The target is a DUF2384 domain-containing protein from Sphingomonadaceae.

Target sequence: MNRPFAKRFNAPRLSPPEAARQGSATNAALKALGATEAVRFLNAHHDGLGGRPIDLAVASAEGLLAVETHLSSLPRE

Starting binder sequence: DSSVLELFLEFQKQQLETVEDFAEDYPPDDEELKEVVENMGENNEEIYEEIIKEFKDDDDDSEEDLEELEEIFEEFIDVIEDILNN

All structures and binding changes here are predicted by computation, and none is measured.

Does binding survive the binder mutations Phe8 to Leu, Glu50 to Tyr and Glu54 to His intact? No, it is predicted to weaken. In helix 1, Phe8 lies against the target's Thr26, Leu30, Ala35 and Val39, while leucine reaches only Val39. In helix 2, Tyr50 adds packing around target Leu30, but His54 loses glutamate's hydrogen bond to the target's Ala35 backbone. No single mutation can be blamed, and the starting design remains the current lead.

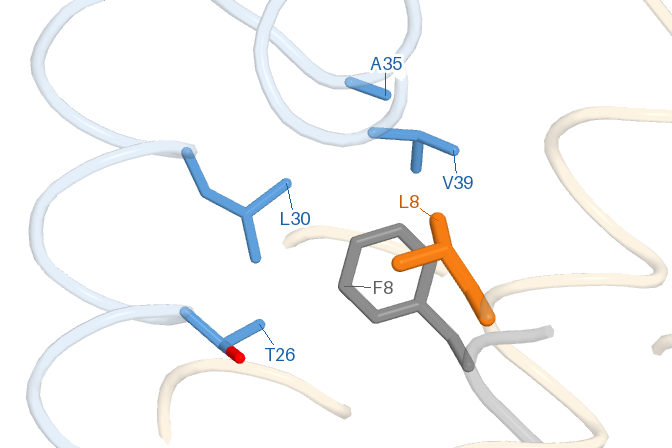
Phe8 to Leu beside target Thr26, Leu30, Ala35 and Val39, with the old side chain gray, the new one orange and target residues blue. Each close-up shows one of several predicted models, with close polar atoms joined by dashes; the text follows the consensus of the predictions, so the two can differ.

What effect do Met40 to Arg, Ile47 to Val and Glu54 to Gln have? An unfavourable one: predicted binding suffers, so the candidate is dropped. Along helix 2, Arg40 hydrogen-bonds to the target's Ala19 backbone but gives up methionine's packing on Pro16 and Ala20. The shorter Val47 misses target Gly23 and Thr26, while Gln54 preserves the bond to Ala35. Poorer nonpolar packing may be the cost.

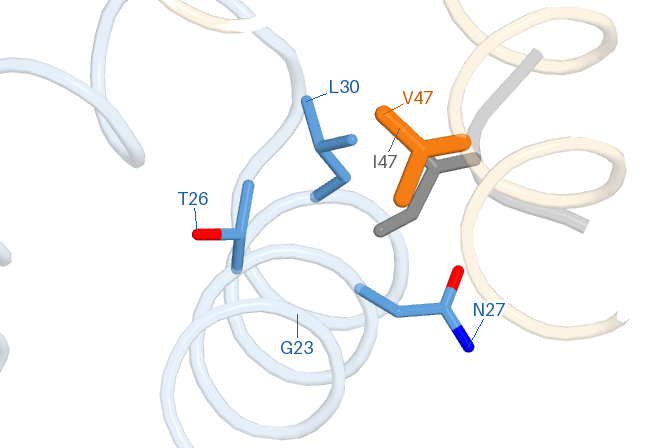
Ile47 to Val, with target Gly23, Thr26, Asn27 and Leu30.

Does the Asn39 to Lys candidate bind better or worse than the current lead? Better, by prediction, and it becomes the new lead. Asn39, in helix 2, has no lasting contact, and lysine only grazes target Ala20 and Ser24. Nearby, the binder's Asn43 trades a hydrogen bond to target Asn27 for one to the Ala20 backbone. These small shifts do not clearly explain the gain.

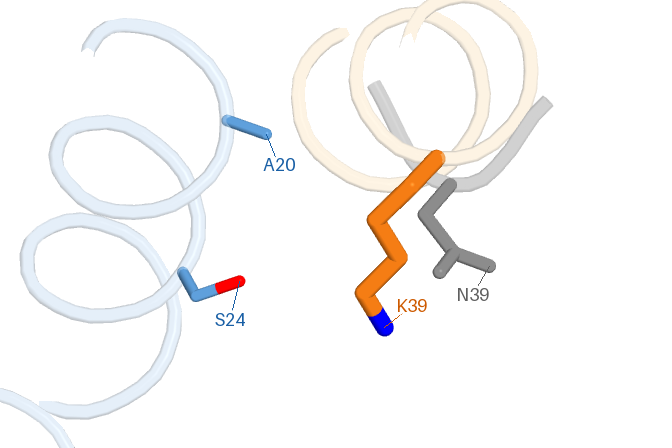
Asn39 to Lys, with target Ala20 and Ser24.

Do Glu10 to Asp, Glu46 to Ile and Phe55 to Leu reduce affinity? Yes, predicted affinity falls sharply, and the current lead stays. The shorter Asp10 loses a salt bridge to target Arg3. Ile46 rests on target Asn27 but can form neither glutamate's hydrogen bond to it nor the salt bridge to Lys31. Leu55 falls short of target Ala35, which phenylalanine reaches. Every site loses something, so the cause cannot be narrowed down.

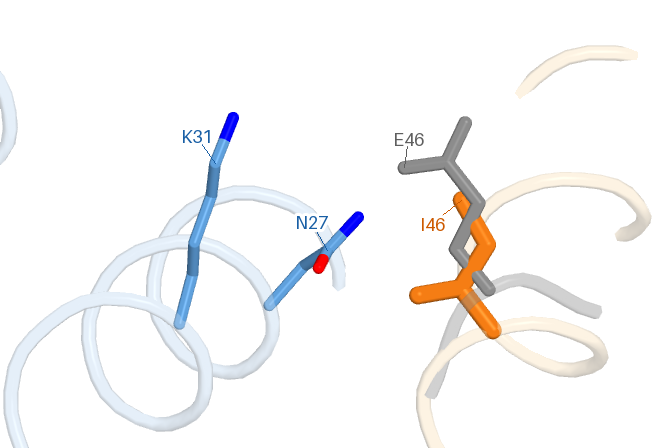
Glu46 to Ile, with target Asn27 and Lys31.

What is the call on Gln15 to Ser: keep, cut or indifferent? Indifferent; predicted binding is flat, and Gln15 stays. From helix 1, glutamine hydrogen-bonds to the target's Gln22 and Ala19 backbone, whereas serine makes no steady contact. These bonds apparently add little, perhaps because water can satisfy the same groups.

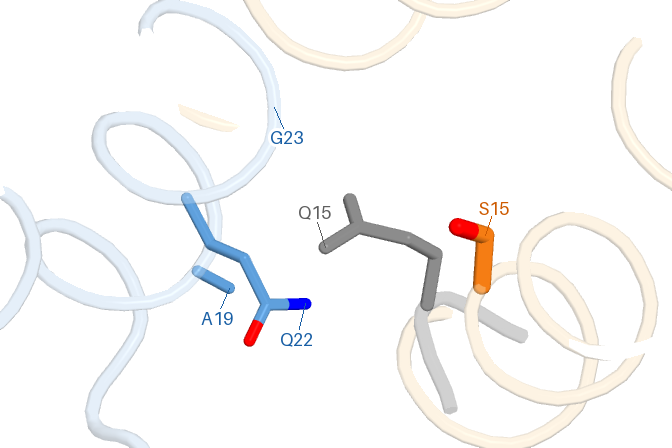
Gln15 to Ser, with target Ala19, Gln22 and Gly23.

Does binding come through Phe8 to Met, Phe11 to Leu and Gln14 to Arg unharmed? No, it weakens in the model, and these helix 1 mutations are discarded. Met8 exchanges target Ala35 for Thr26, and Arg14 moves from target Leu14 to a hydrogen bond with the Phe9 backbone. Phe11 covers the target's Phe5, Gln22, Gly23 and Thr26, while leucine makes only glancing contact. A broad ring plausibly suits the flat surface at glycine, though this candidate cannot isolate that.

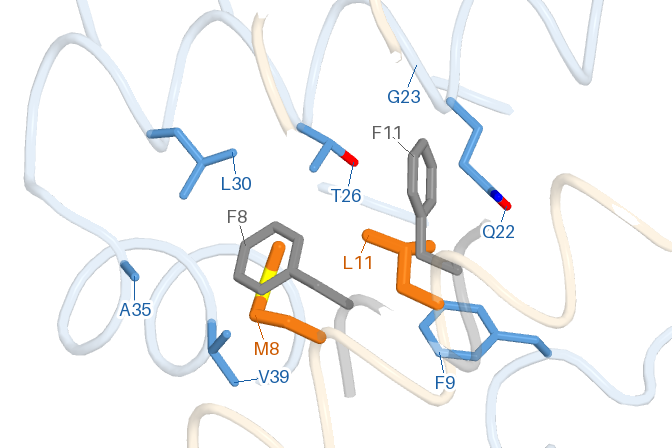
Phe8 to Met and Phe11 to Leu, with target residues including Gly23, Thr26, Leu30 and Val39.

How does Val4 to Asp affect binding? Very unfavourably: predicted binding suffers badly, so valine stays. Early in helix 1, Val4 packs against target Ala35 and Thr36. Aspartate gains a hydrogen bond to Thr36 but loses Ala35, and contacts farther along the binder helix slip too. The bond probably cannot repay the cost of stripping water from a charge at this largely nonpolar spot.

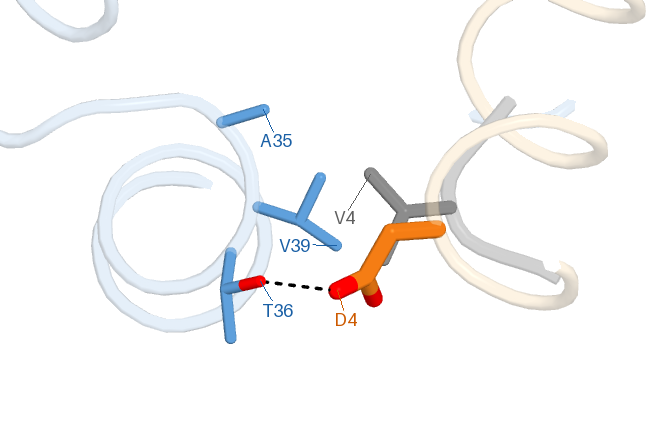
Val4 to Asp, with target Ala35, Thr36 and Val39.

With Leu7 to Glu, Thr18 to His and Glu46 to Asn, is binding better or worse? Better; predicted binding improves, and all three enter the current lead. In helix 1, His18 gives up threonine's contact with target Pro16, keeps Ala19, reaches Leu14 and hydrogen-bonds to Gln22. Glu7 retains only target Val39, losing Arg3, Pro4 and Phe5. Asn46 merely brushes target Asn27, without the Lys31 salt bridge. The binder's Phe22 and Tyr26 also gain packing on target Ala19 and Pro16, respectively. Histidine's mix of ring and polar atoms is an appealing explanation, but the credit belongs to the set.

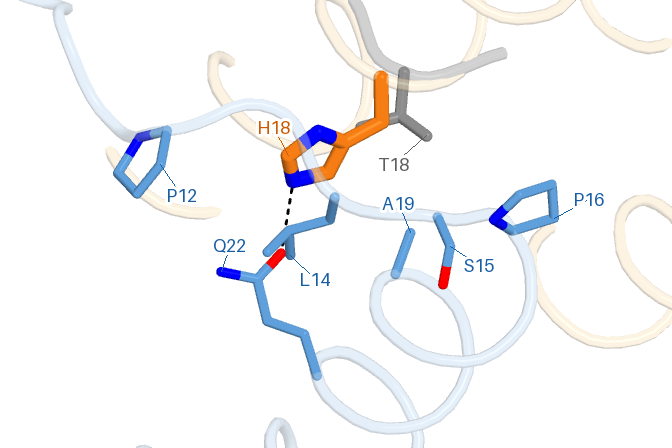
Thr18 to His, with target residues including Leu14, Pro16, Ala19 and Gln22.

Does Lys56 to Gly lower affinity? No, predicted affinity seems steady, and the current lead is unchanged. Neither residue at this helix 2 position engages the target. Glycine can destabilise a helix, but no binding penalty shows here.

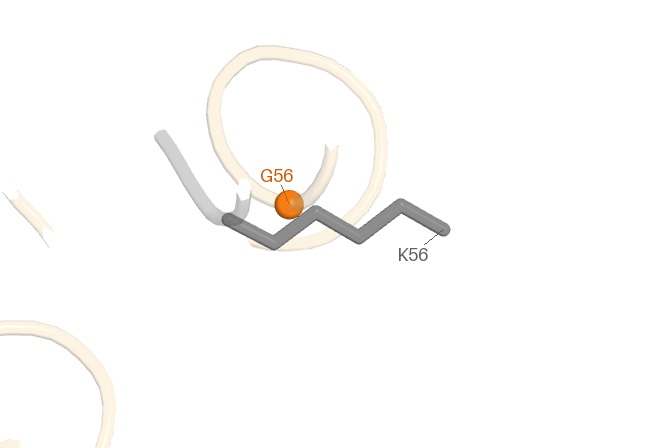
Lys56 to Gly, with no target residue near enough to draw.

Keep, cut or indifferent on Glu24 to Ala, Glu71 to Ser and Asn86 to Gln? Indifferent; computed binding stays level, and none is adopted. These sites, in helix 1, helix 3 and the binder's tail, have no stable target contact before or after, which probably explains the tolerance.

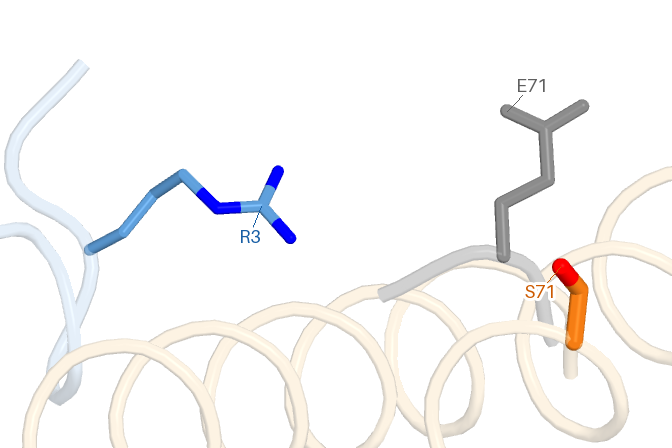
Glu71 to Ser, with target Arg3.

Does binding withstand Glu10 to Arg, His18 to Phe and Met40 to Tyr? No, it is predicted to be far weaker, and the candidate is rejected. The model finds no reliable bound arrangement, so the new contacts are unknown. In the current lead, Glu10 skims target Phe5, His18 bonds to Gln22, and Met40 lies on Ala19 and Ala20. Phenylalanine cannot make histidine's hydrogen bond, and tyrosine may crowd the alanines, but both explanations are tentative.

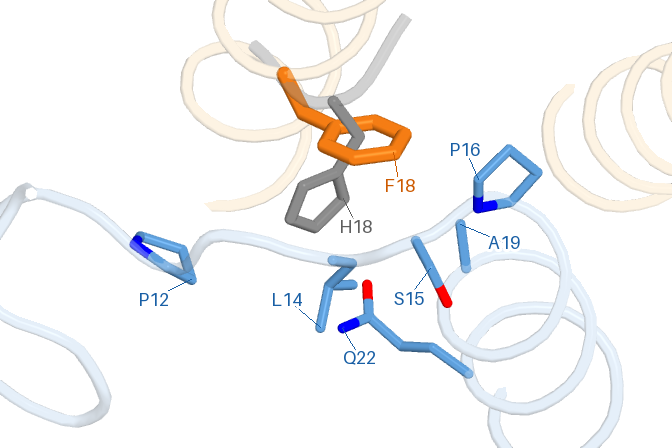
His18 to Phe, with target residues including Leu14, Ala19 and Gln22.

What does Phe8 to Leu do on its own? It is neutral: predicted binding is essentially unaltered, and Phe8 stays. Leucine keeps target Val39 and exchanges Thr26 and Ala35 for Leu30. In this lead, a nonpolar side chain apparently suffices without a ring, which cautions against blaming Leu8 for the first candidate's decline.

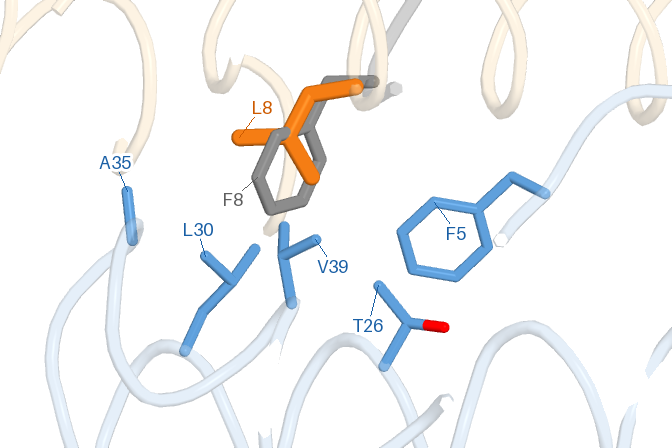
Phe8 to Leu, with target Phe5, Thr26, Leu30, Ala35 and Val39.

Is the Glu7 to Thr candidate a better or worse binder? Neither; it is predicted to be about the same, so Glu7 remains. Both side chains rest on target Val39, suggesting that this contact does not need a negative charge. The binder's Asp21 also loses its salt bridge to target Arg13 without an evident net cost.

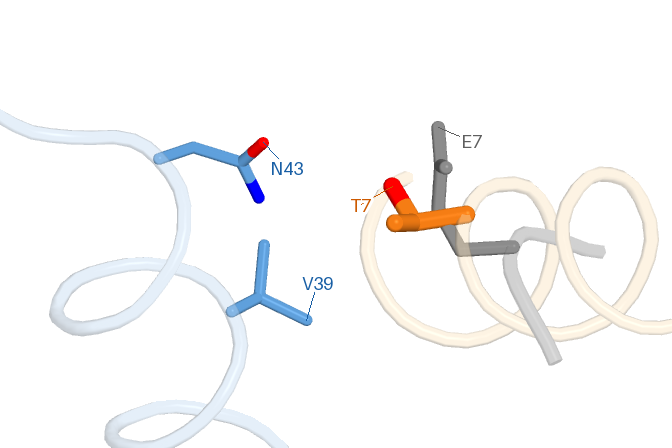
Glu7 to Thr, with target Val39 and Asn43.

Does Met40 to Trp reduce affinity? Yes, predicted affinity drops steeply, and methionine is retained. Tryptophan still touches target Ala19 and Ala20, but the binder's His18 loses its bond to target Gln22, and its Phe22 lifts off Ser15 and Ala19. The rigid, bulky ring seems to prop the surfaces apart where flexible methionine fits snugly.

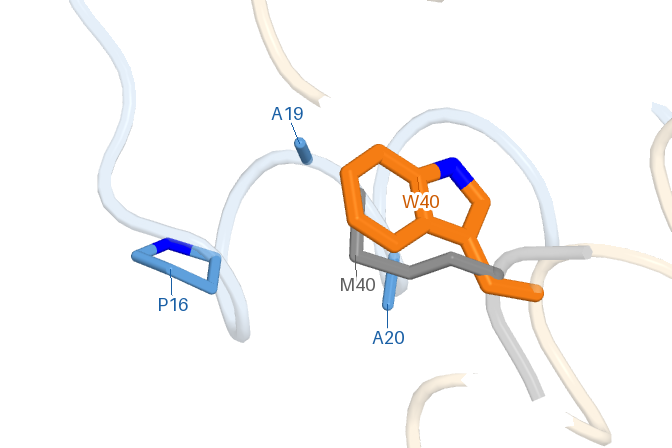
Met40 to Trp, with target Pro16, Ala19 and Ala20.

What is the verdict on Phe8 to Tyr, Phe22 to Leu and Glu50 to Ala? Cut; modelled binding worsens greatly. Tyr8 gains a hydrogen bond to the target's Ala35 backbone but loses Thr26. At the far end of helix 1, Leu22 holds only target Pro16, where phenylalanine also covers Ser15 and Ala19. Ala50 still meets target Leu30. A hydroxyl in a nonpolar patch, the smaller residue at 22, or both could be responsible.

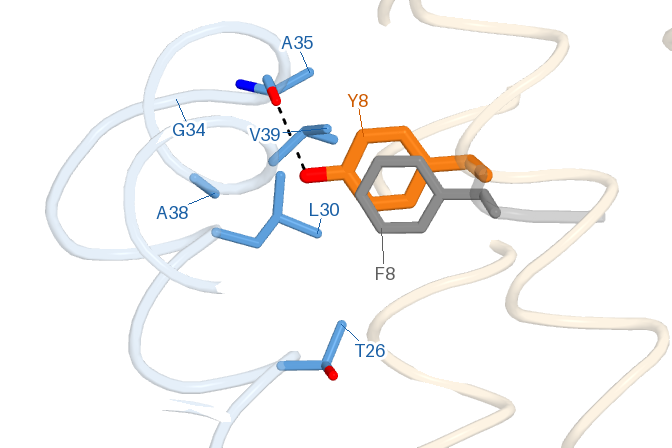
Phe8 to Tyr, with target residues including Thr26, Leu30, Ala35 and Val39.

Does binding survive Glu10 to Asp, Tyr26 to Arg and Met40 to Tyr intact? No, it is predicted to weaken severely, and the current lead stands. Asp10 gains a salt bridge to target Arg3, but Arg26, in the loop after helix 1, abandons tyrosine's packing on target Pro16. Tyr40 still contacts target Ala19 and Ala20. Crowding there would fit the tryptophan result, although uncovering the proline may also matter.

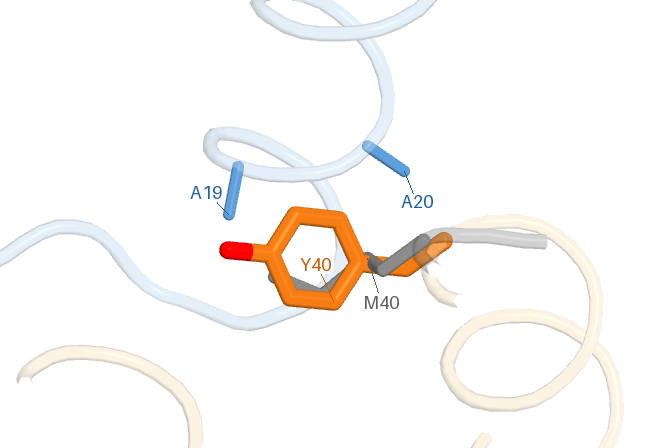
Met40 to Tyr, with target Ala19 and Ala20.

What effect does Asn43 to Arg have? A neutral one: predicted binding holds, and Asn43 stays. From helix 2, asparagine touches target Gly23 and hydrogen-bonds to Ser24 and Asn27. Arginine simply lies against Ser24 and Asn27, so its long side chain may compensate for the missing bonds.

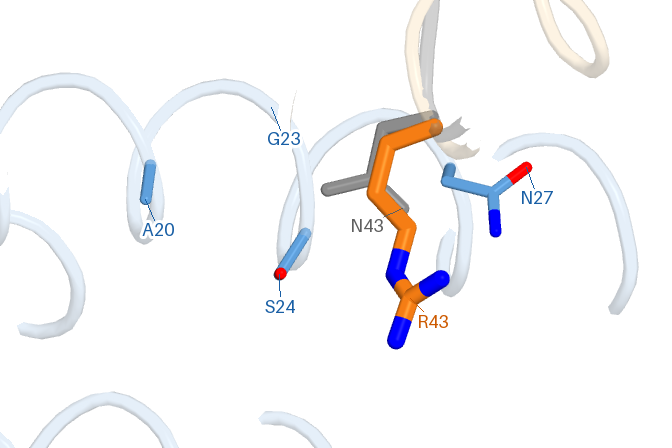
Asn43 to Arg, with target Ala20, Gly23, Ser24 and Asn27.

The best design overall carries Leu7 to Glu, Thr18 to His, Asn39 to Lys and Glu46 to Asn. It is predicted to bind far better than the start, with a confidently modelled interface.

Final binder sequence: DSSVLEEFLEFQKQQLEHVEDFAEDYPPDDEELKEVVEKMGENNENIYEEIIKEFKDDDDDSEEDLEELEEIFEEFIDVIEDILNN

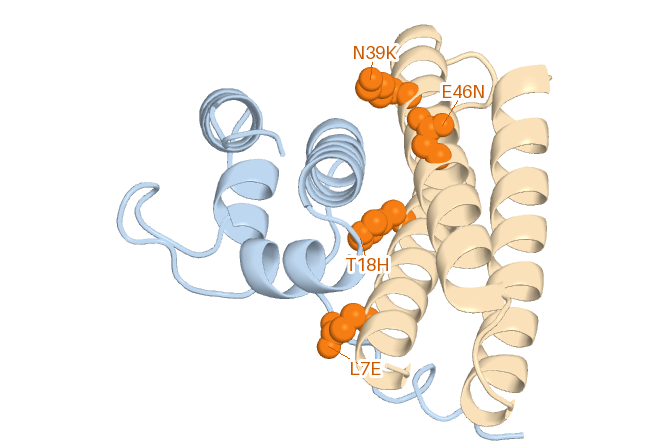
The final complex, with the target pale blue, the binder pale orange and side chains that differ from the start as orange spheres.

The predictions favour close nonpolar packing by binder helices 1 and 2, from the target's Pro16 to its Val39. Single mutations make the clearest case for a small nonpolar residue at binder position 4, against target Ala35 and Thr36, and a slim, flexible one at 40, over Ala19 and Ala20. Position 8 accepts phenylalanine or leucine. Combined mutations suggest, less firmly, keeping the binder's Phe11 and Ile47 around target Thr26, and its Phe22 and Tyr26 on target Pro16.

Among polar binder residues, the predictions favour Lys39, and His18 in company with Glu7 and Asn46, while positions 7, 15 and 43 tolerate the individual swaps tried. They argue against aspartate at 4, bulky rings at 40, and giving up snug packing for an extra hydrogen bond or salt bridge.